The target is a DUF192 domain-containing protein from Psychrobacter.

Target sequence: MTKTVLGDLNLYKANSFLSRLKGLLFTKELKTNSCILIIPCGSVHTIGMRYAIHILFLSKNNTILAIKNNLKPNRFCLGPRATYKVVELSAESEEIPLDVIGKKFSEDQL

Starting antibody Fv (VH and VL, each numbered sequentially): VH: EVQLVQSGAEVKKPGASVKVSCKASGYTFTDGLISWVRQAPGQRLEWMGYIEIDSDDTKYNEKFTGRVTITRDTSASTAYMELSSLRSEDTAVYYCAREPLASGLKGKENEIYWGQGTLVTVSS VL: DIQMTQSPSSLSASVGDRVTITCRASQDVDRYLNWYQQKPGKAPKLLLYYASRLASGVPSRFSGSGSGTDYTLTISSLQPEDFATYFCQQDWTVPSTFGGGTKVEIK

The predicted pose of the binder on its target:
Amino acid sequence: MTKTVLGDLNLYKANSFLSRLKGLLFTKELKTNSCILIIPCGSVHTIGMRYAIHILFLSKNNTILAIKNNLKPNRFCLGPRATYKVVELSAESEEIPLDVIGKKFSEDQL
Amino acid sequence: EVQLVQSGAEVKKPGASVKVSCKASGYTFTDGLISWVRQAPGQRLEWMGYIEIDSDDTKYNEKFTGRVTITRDTSASTAYMELSSLRSEDTAVYYCAREPLASGLKGKENEIYWGQGTLVTVSS
Amino acid sequence: DIQMTQSPSSLSASVGDRVTITCRASQDVDRYLNWYQQKPGKAPKLLLYYASRLASGVPSRFSGSGSGTDYTLTISSLQPEDFATYFCQQDWTVPSTFGGGTKVEIK
Repeated sequence: MTKTVLGDLNLYKANSFLSRLKGLLFTKELKTNSCILIIPCGSVHTIGMRYAIHILFLSKNNTILAIKNNLKPNRFCLGPRATYKVVELSAESEEIPLDVIGKKFSEDQL
Repeated sequence: EVQLVQSGAEVKKPGASVKVSCKASGYTFTDGLISWVRQAPGQRLEWMGYIEIDSDDTKYNEKFTGRVTITRDTSASTAYMELSSLRSEDTAVYYCAREPLASGLKGKENEIYWGQGTLVTVSS
Repeated sequence: DIQMTQSPSSLSASVGDRVTITCRASQDVDRYLNWYQQKPGKAPKLLLYYASRLASGVPSRFSGSGSGTDYTLTISSLQPEDFATYFCQQDWTVPSTFGGGTKVEIK
């Protein structure tokens, strides 16, 4: 469990190579208490996925730069400047509140 | 009040390097980005790169391909931009600008503030 | 790179006129678009950010609108101090890019 601004989450770490494979590796939807952290990463795709996701774009020091809720399967979304990490949650989770933009996603080193 | 004060004008020969300083005050220096932008006479503004002060992370415009280096000294609240292998077309006014890390938020701390500019003249 | 195309490149107007300047991005910039005023020999001055948010100390006669690729700066009633060059900037992705500017001149 990782303590985050969204609560305690089971965080699964991936690099951008594994992220490119995620349509093949993550055919099952994540649980609502879990997220995928992708480092380094500047963009998101949902190619080959069967569910929508919520996305946080993070700086190198975990500052939330932008949020994209409900990205549907077979889409692409480029992160804003300064993006270094991406966090993905199942869209079965509650939408990420926009008022957390500018806050740290986690005080833990990720 | 947020202020960015840049070093003075420079005259350089082709092939030389220039290093422009940008001293910040009136806010927490580690909060946000310092971007560098230049404007040649009669031309549009051209983004050169930024540094995220807290993390020391940098991004550069590919147009400058290895000629630009952006650094900072947090103890002096100062950012630097160094441009090497100068050419006559590098003659421009060089600006630093403080930007918030997360864009789109309300408040003075989320606005963009510019330095006064530094004229760099490259002539033989 | 995202190209920013601004129109018109110049215009002549009288004090009191409504002025509209447009900026088109070659790709969606998700409202990460800033507007600046620049006078000769001076640094740019932020007028609007995030497409429509008025910067501190900027008069309410300045307004911005738009989304996606198409953005507009409006000056509802031009004042003598508003004769300057205006330009947009997309700040969504690197490299950040600027419009070519619109020079607003006295008629």

All structures and binding outcomes here are computer predictions, not measurements.

## Design 1

In the starting design, VH Ser55 and Asp57 rest against target Lys60, and VH Glu99 forms a salt bridge with target Arg81. How does VH Ser55Phe + Asp57Tyr + Glu99Leu compare?

Result: Predicted affinity is much lower, with no reliable binding pose. Removing two acidic side chains beside positive target residues probably costs charge pairing.

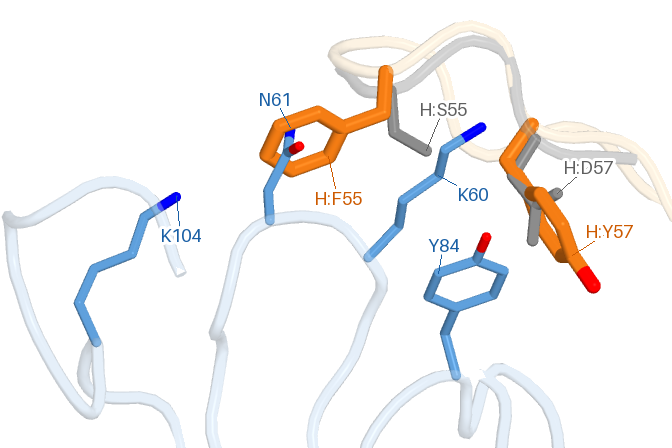
VH Ser55Phe and Asp57Tyr overlaid on the earlier pose near target Lys60, Asn61, Tyr84 and Lys104, with old side chains gray, new ones orange and the target blue. Throughout, dashed lines are the polar contacts of just the one model drawn; the discussion ignores those that don't recur across predictions.

## Design 2

VH Asp54 hydrogen-bonds to target Asn61. VL Trp92 lies against target Gly79 and Pro80 and shares a backbone hydrogen bond with Arg81. What does VH Asp54Glu + VL Trp92Phe do?

Result: The design ranks far higher and becomes the running best. Glu54 packs against target Asn61 and gains a salt bridge to Lys104, plausibly through its longer reach. The smaller Phe92 keeps tryptophan's contacts and adds target Leu78. VH Ala102 and VL Tyr32 now meet target Pro80, while VH Tyr50 loses its hold on Ala82 and VH Ser103 its bond to Arg81. Either mutation, or both, could explain the gain.

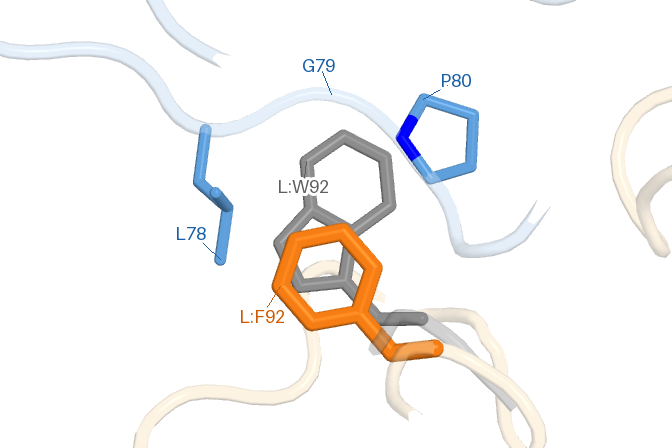
VL Trp92Phe with target Leu78, Gly79 and Pro80.

## Design 3

VH Tyr50 now grazes target Arg81 and Ala82, the backbone of VH Pro100 hydrogen-bonds to Arg81, and VL Tyr32 covers Pro80. What follows from VH Tyr50Gly + VH Pro100Thr + VL Tyr32Trp?

Result: Computed binding goes down sharply, and the pose is uncertain. Glycine may leave a cavity, threonine may loosen CDR-H3, or tryptophan may crowd the interface.

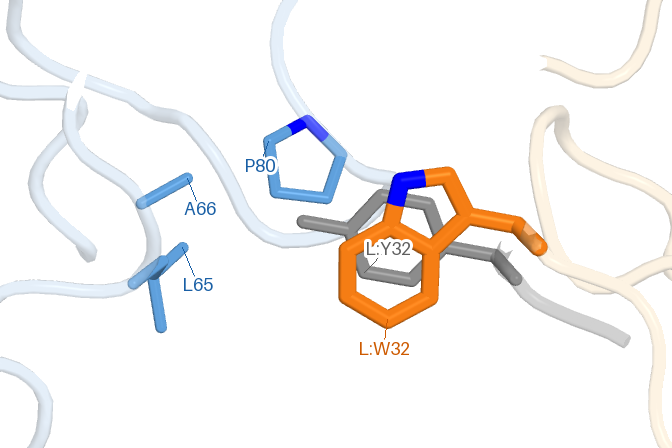
VL Tyr32Trp overlaid on the earlier pose near target Leu65, Ala66 and Pro80.

## Design 4

VH Gly104 only brushes target Ile101, as VL Thr93 does Leu78 and Arg81. How does VH Gly104Gln + VL Thr93Ile fare?

Result: It ranks far lower, without a dependable pose. Such light contacts do not explain the loss.

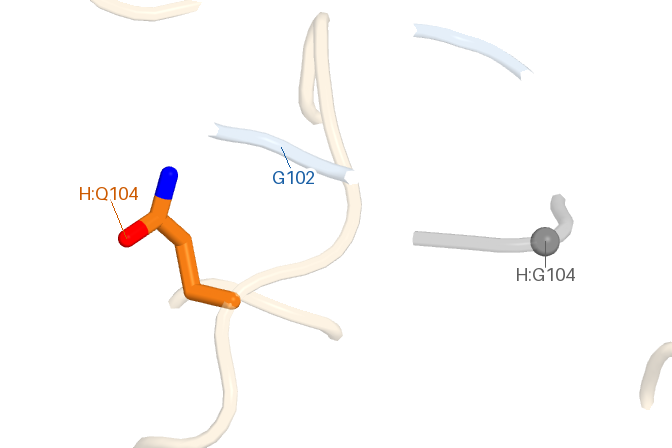
VH Gly104Gln overlaid on the earlier pose near target Gly102.

## Design 5

VH Pro100 and VL Phe92 both bond to target Arg81 through their backbones, and Phe92 also covers Leu78, Gly79 and Pro80. What is the effect of VH Pro100Asp + VL Phe92Tyr?

Result: The predicted effect is strongly negative, leaving no trustworthy pose. Proline's ring may hold the backbone in position for its bond, and tyrosine's hydroxyl may suit a nonpolar patch poorly.

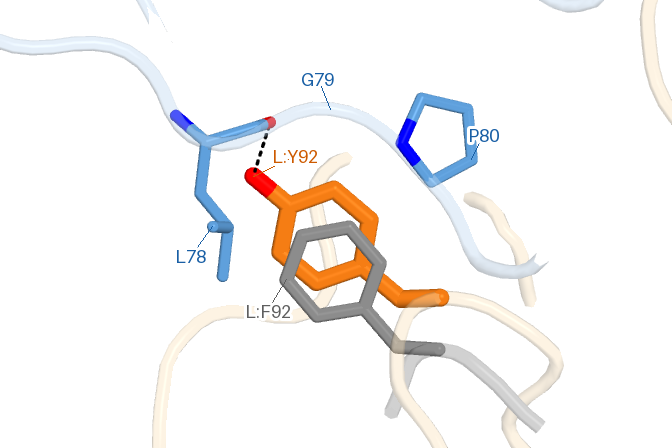
VL Phe92Tyr with target Leu78, Gly79 and Pro80.

## Design 6

VH Glu52 sits at the fringe of target Ser59 and Asn61, while VL Asp91 presses against Arg81. What happens with VH Glu52Gln + VL Asp91Glu?

Result: The modelled interaction gets much weaker, and no clear pose emerges. Both mutations look conservative, but one removes a charge near a lysine-rich surface and the other may crowd target Arg81.

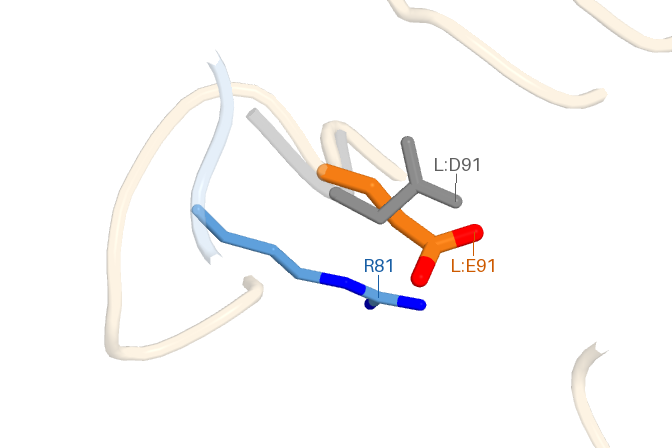
VL Asp91Glu overlaid on the earlier pose beside target Arg81.

## Design 7

VH Leu33 lightly touches target Arg81, VL Tyr32 meets Pro80, and VL Phe92 spans Leu78 to Arg81. Where does VH Leu33Phe + VL Tyr32Trp + VL Phe92Tyr rank?

Result: It ranks far lower, and its placement is uncertain. All three side chains grow around one target loop, which may lack room for them.

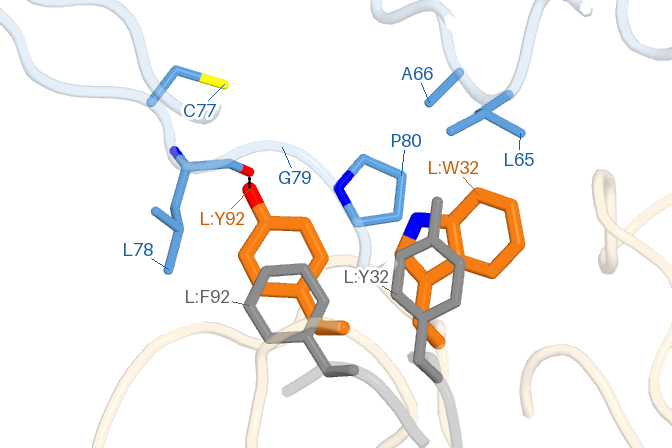
VL Phe92Tyr and Tyr32Trp with target Leu65, Ala66 and Cys77 through Pro80.

## Design 8

VH Leu33 skims target Arg81, and VH Glu54 contacts Asn61 and Lys104. VH Leu101 lies on target Thr63 and Leu65, its backbone bonded to Arg81. What does VH Leu33Gln + Glu54Gly + Leu101Tyr bring?

Result: Predicted affinity is far lower, with no settled pose. Glycine cannot form the salt bridge, and tyrosine may be too bulky for leucine's place against the target strand.

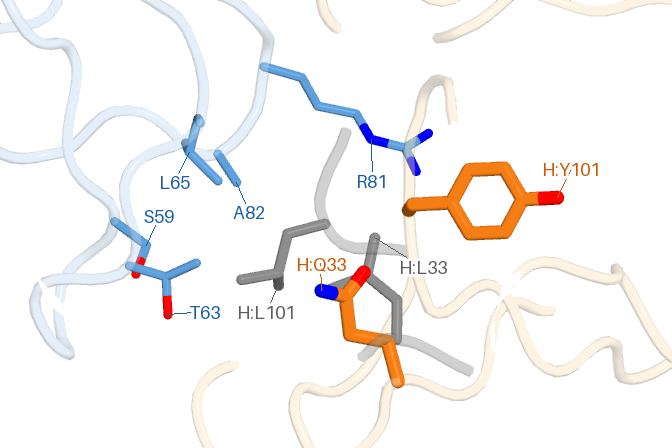
VH Leu101Tyr and Leu33Gln overlaid on the earlier pose near target Ser59, Thr63, Leu65, Arg81 and Ala82.

## Design 9

VH Ser55 grazes target Lys60 and Asn61, VH Gly104 grazes Ile101, and VL Asp91 leans on Arg81. How does VH Ser55Val + VH Gly104Gln + VL Asp91Ser perform?

Result: Computed binding goes up, and all three mutations enter the running best. Val55 packs against target Lys60 and Asn61, and Gln104 against Ile101, while Ser91 keeps only slight contact with Arg81. VH Leu101 loses its backbone bond to Arg81, and VH Ala102 leaves Pro80.

Fuller packing at the edges may outweigh those losses, though no mutation is tested alone. Since Gln104 is tolerated here, suspicion in design 4 shifts toward VL Thr93Ile.

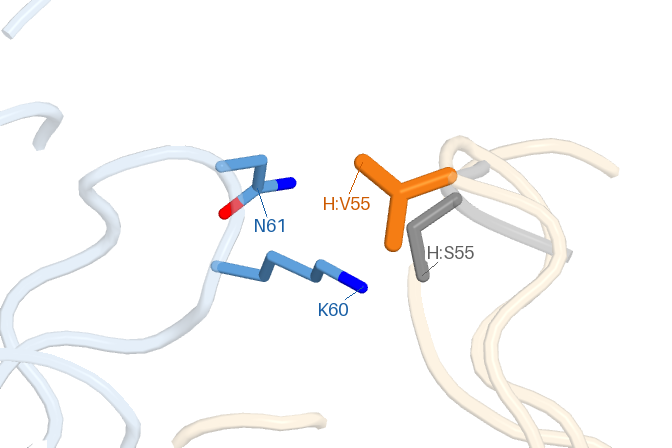
VH Ser55Val with target Lys60 and Asn61.

## Design 10

VH Leu101 rests on target Thr63 and Leu65, VH Leu105 brushes Ile101, and VL Phe92 still spans Leu78 to Arg81. What comes of VH Leu101Phe + VH Leu105Ser + VL Phe92Tyr?

Result: The modelled interaction gets far weaker and has no reliable pose. An aromatic ring at VH 101 and tyrosine at VL 92 each appeared in earlier losses, so either may fit poorly.

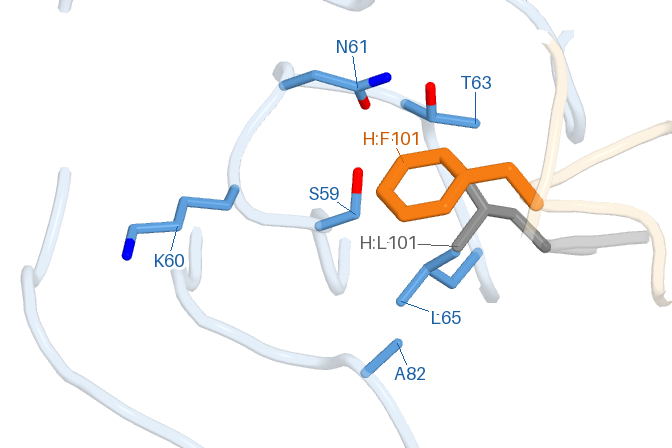
VH Leu101Phe overlaid on the earlier pose near target Ser59, Lys60, Asn61, Thr63, Leu65 and Ala82.

## Design 11

Neither VH Thr58 nor VL Ser96 touches the target consistently. What does VH Thr58Pro + VL Ser96Asp do?

Result: Predicted affinity is about unchanged, so the running best stays. Pro58 makes no steady contact, while Asp96 forms a salt bridge with target Arg81. That arginine already pairs with VH Glu99, so a second acid may barely repay the cost of shedding its water.

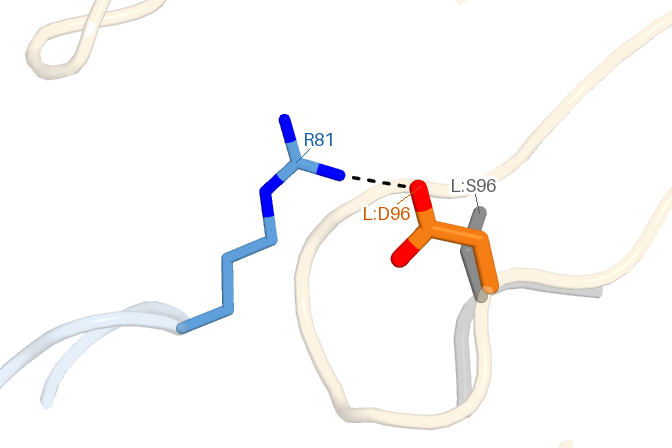
VL Ser96Asp with target Arg81.

## Design 12

In the running best, VH Tyr50 again hydrogen-bonds to the backbone of target Ala82. VH Glu99 pairs with Arg81, and VH Leu101 meets Thr63 and Leu65. How does VH Tyr50Leu + Glu99Tyr + Leu101Pro compare?

Result: The design ranks much lower, and its pose is unresolved. It gives up a hydrogen-bonding hydroxyl and a negative charge, and proline may also distort CDR-H3.

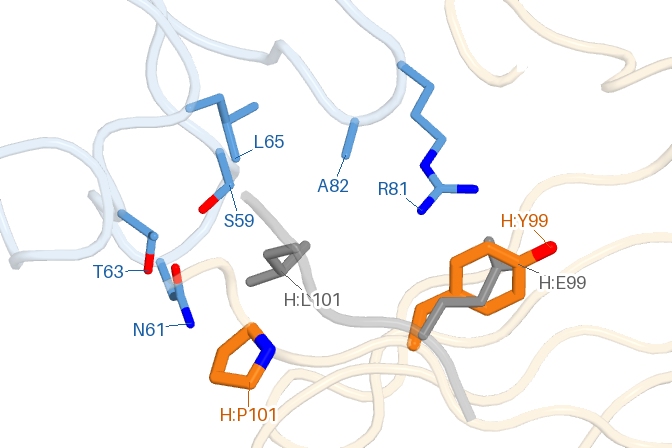
VH Leu101Pro and Glu99Tyr overlaid on the earlier pose near target Ser59, Asn61, Thr63, Leu65, Arg81 and Ala82.

## Design 13

VH Leu101 contacts target Thr63 and Leu65, VL Tyr32 covers Pro80, and VL Ser91 just reaches Arg81. What is expected for VH Leu101Tyr + VL Tyr32Arg + VL Ser91Gly?

Result: Computed binding goes down steeply, with no dependable pose. Besides the possible crowding at VH 101, arginine replaces a ring suited to packing on proline and brings positive charge toward a positive surface.

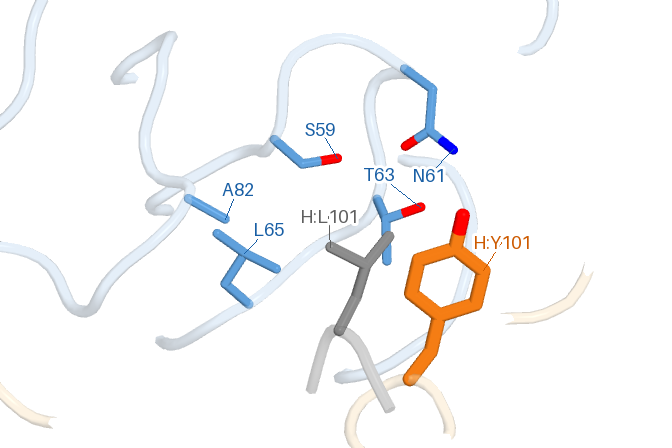
VH Leu101Tyr overlaid on the earlier pose near target Ser59, Asn61, Thr63, Leu65 and Ala82.

## Design 14

VH Glu54 hydrogen-bonds to target Asn61 and pairs with Lys104. VH Ser103 has no lasting contact, and VH Leu105 skims target Ile101. What is the effect of VH Glu54Leu + Ser103Ile + Leu105Phe?

Result: The predicted effect is strongly negative, and the pose is uncertain. Leucine can make neither of glutamate's polar interactions, a plausible cause, though the bulkier CDR-H3 may contribute.

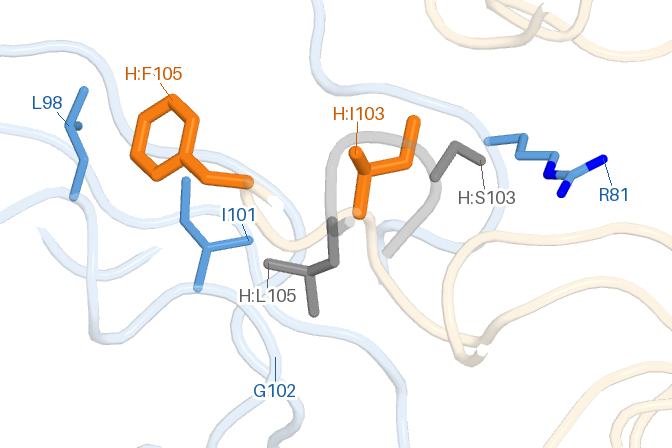
VH Leu105Phe and Ser103Ile overlaid on the earlier pose near target Arg81, Leu98, Ile101 and Gly102.

## Design 15

VH Glu54 links target Asn61 and Lys104, and the VH Pro100 backbone bonds to Arg81. How does VH Glu54Asp + Pro100Tyr fare?

Result: Predicted affinity is much lower, without a clear pose. Aspartate may fall short of target Lys104, but the starting design held a pose with it, so losing the proline may matter more.

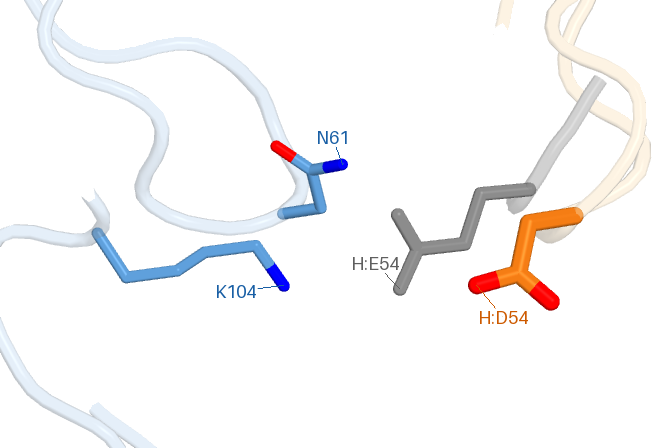
VH Glu54Asp overlaid on the earlier pose near target Asn61 and Lys104.

## What the predictions favor

Design 9 is the overall best, ranking far higher than the start with a confidently predicted interface. It carries VH Asp54Glu + Ser55Val + Gly104Gln and VL Asp91Ser + Trp92Phe.

Final sequence: VH: EVQLVQSGAEVKKPGASVKVSCKASGYTFTDGLISWVRQAPGQRLEWMGYIEIEVDDTKYNEKFTGRVTITRDTSASTAYMELSSLRSEDTAVYYCAREPLASQLKGKENEIYWGQGTLVTVSS VL: DIQMTQSPSSLSASVGDRVTITCRASQDVDRYLNWYQQKPGKAPKLLLYYASRLASGVPSRFSGSGSGTDYTLTISSLQPEDFATYFCQQSFTVPSTFGGGTKVEIK

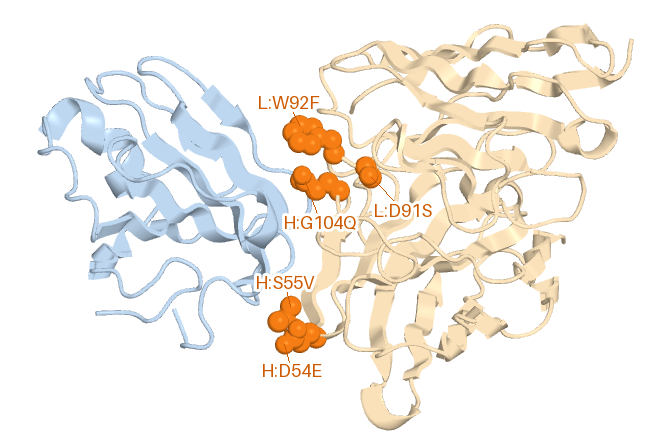
The final complex, target pale blue and binder pale orange, with side chains that differ from the start as orange spheres.

The predictions center on the target loop from Leu78 to Ala82. They favor an acid at VH 99 for Arg81, backbone bonds to that residue from VH Pro100 and VL Phe92, rings at VL 32 and 92 against Pro80, and the VH Tyr50 hydroxyl for Ala82. A small serine suffices at VL 91, and an added acid at VL 96 shows no clear benefit.

Around target Lys60, Asn61 and Lys104, they favor glutamate at VH 54, compact valine at VH 55, and aspartate at VH 57, which pairs with Lys60. Nonpolar packing comes from VH Leu101 on target Thr63 and Leu65, VH Ala102 on Leu65, and the VH Gln104 side chain on Ile101.

Every mutation was tested in company, so the cautions concern recurring patterns. The predictions favor keeping VH Glu54, Glu99, Pro100 and Leu101, and avoiding tyrosine at VL 92 or tryptophan at VL 32.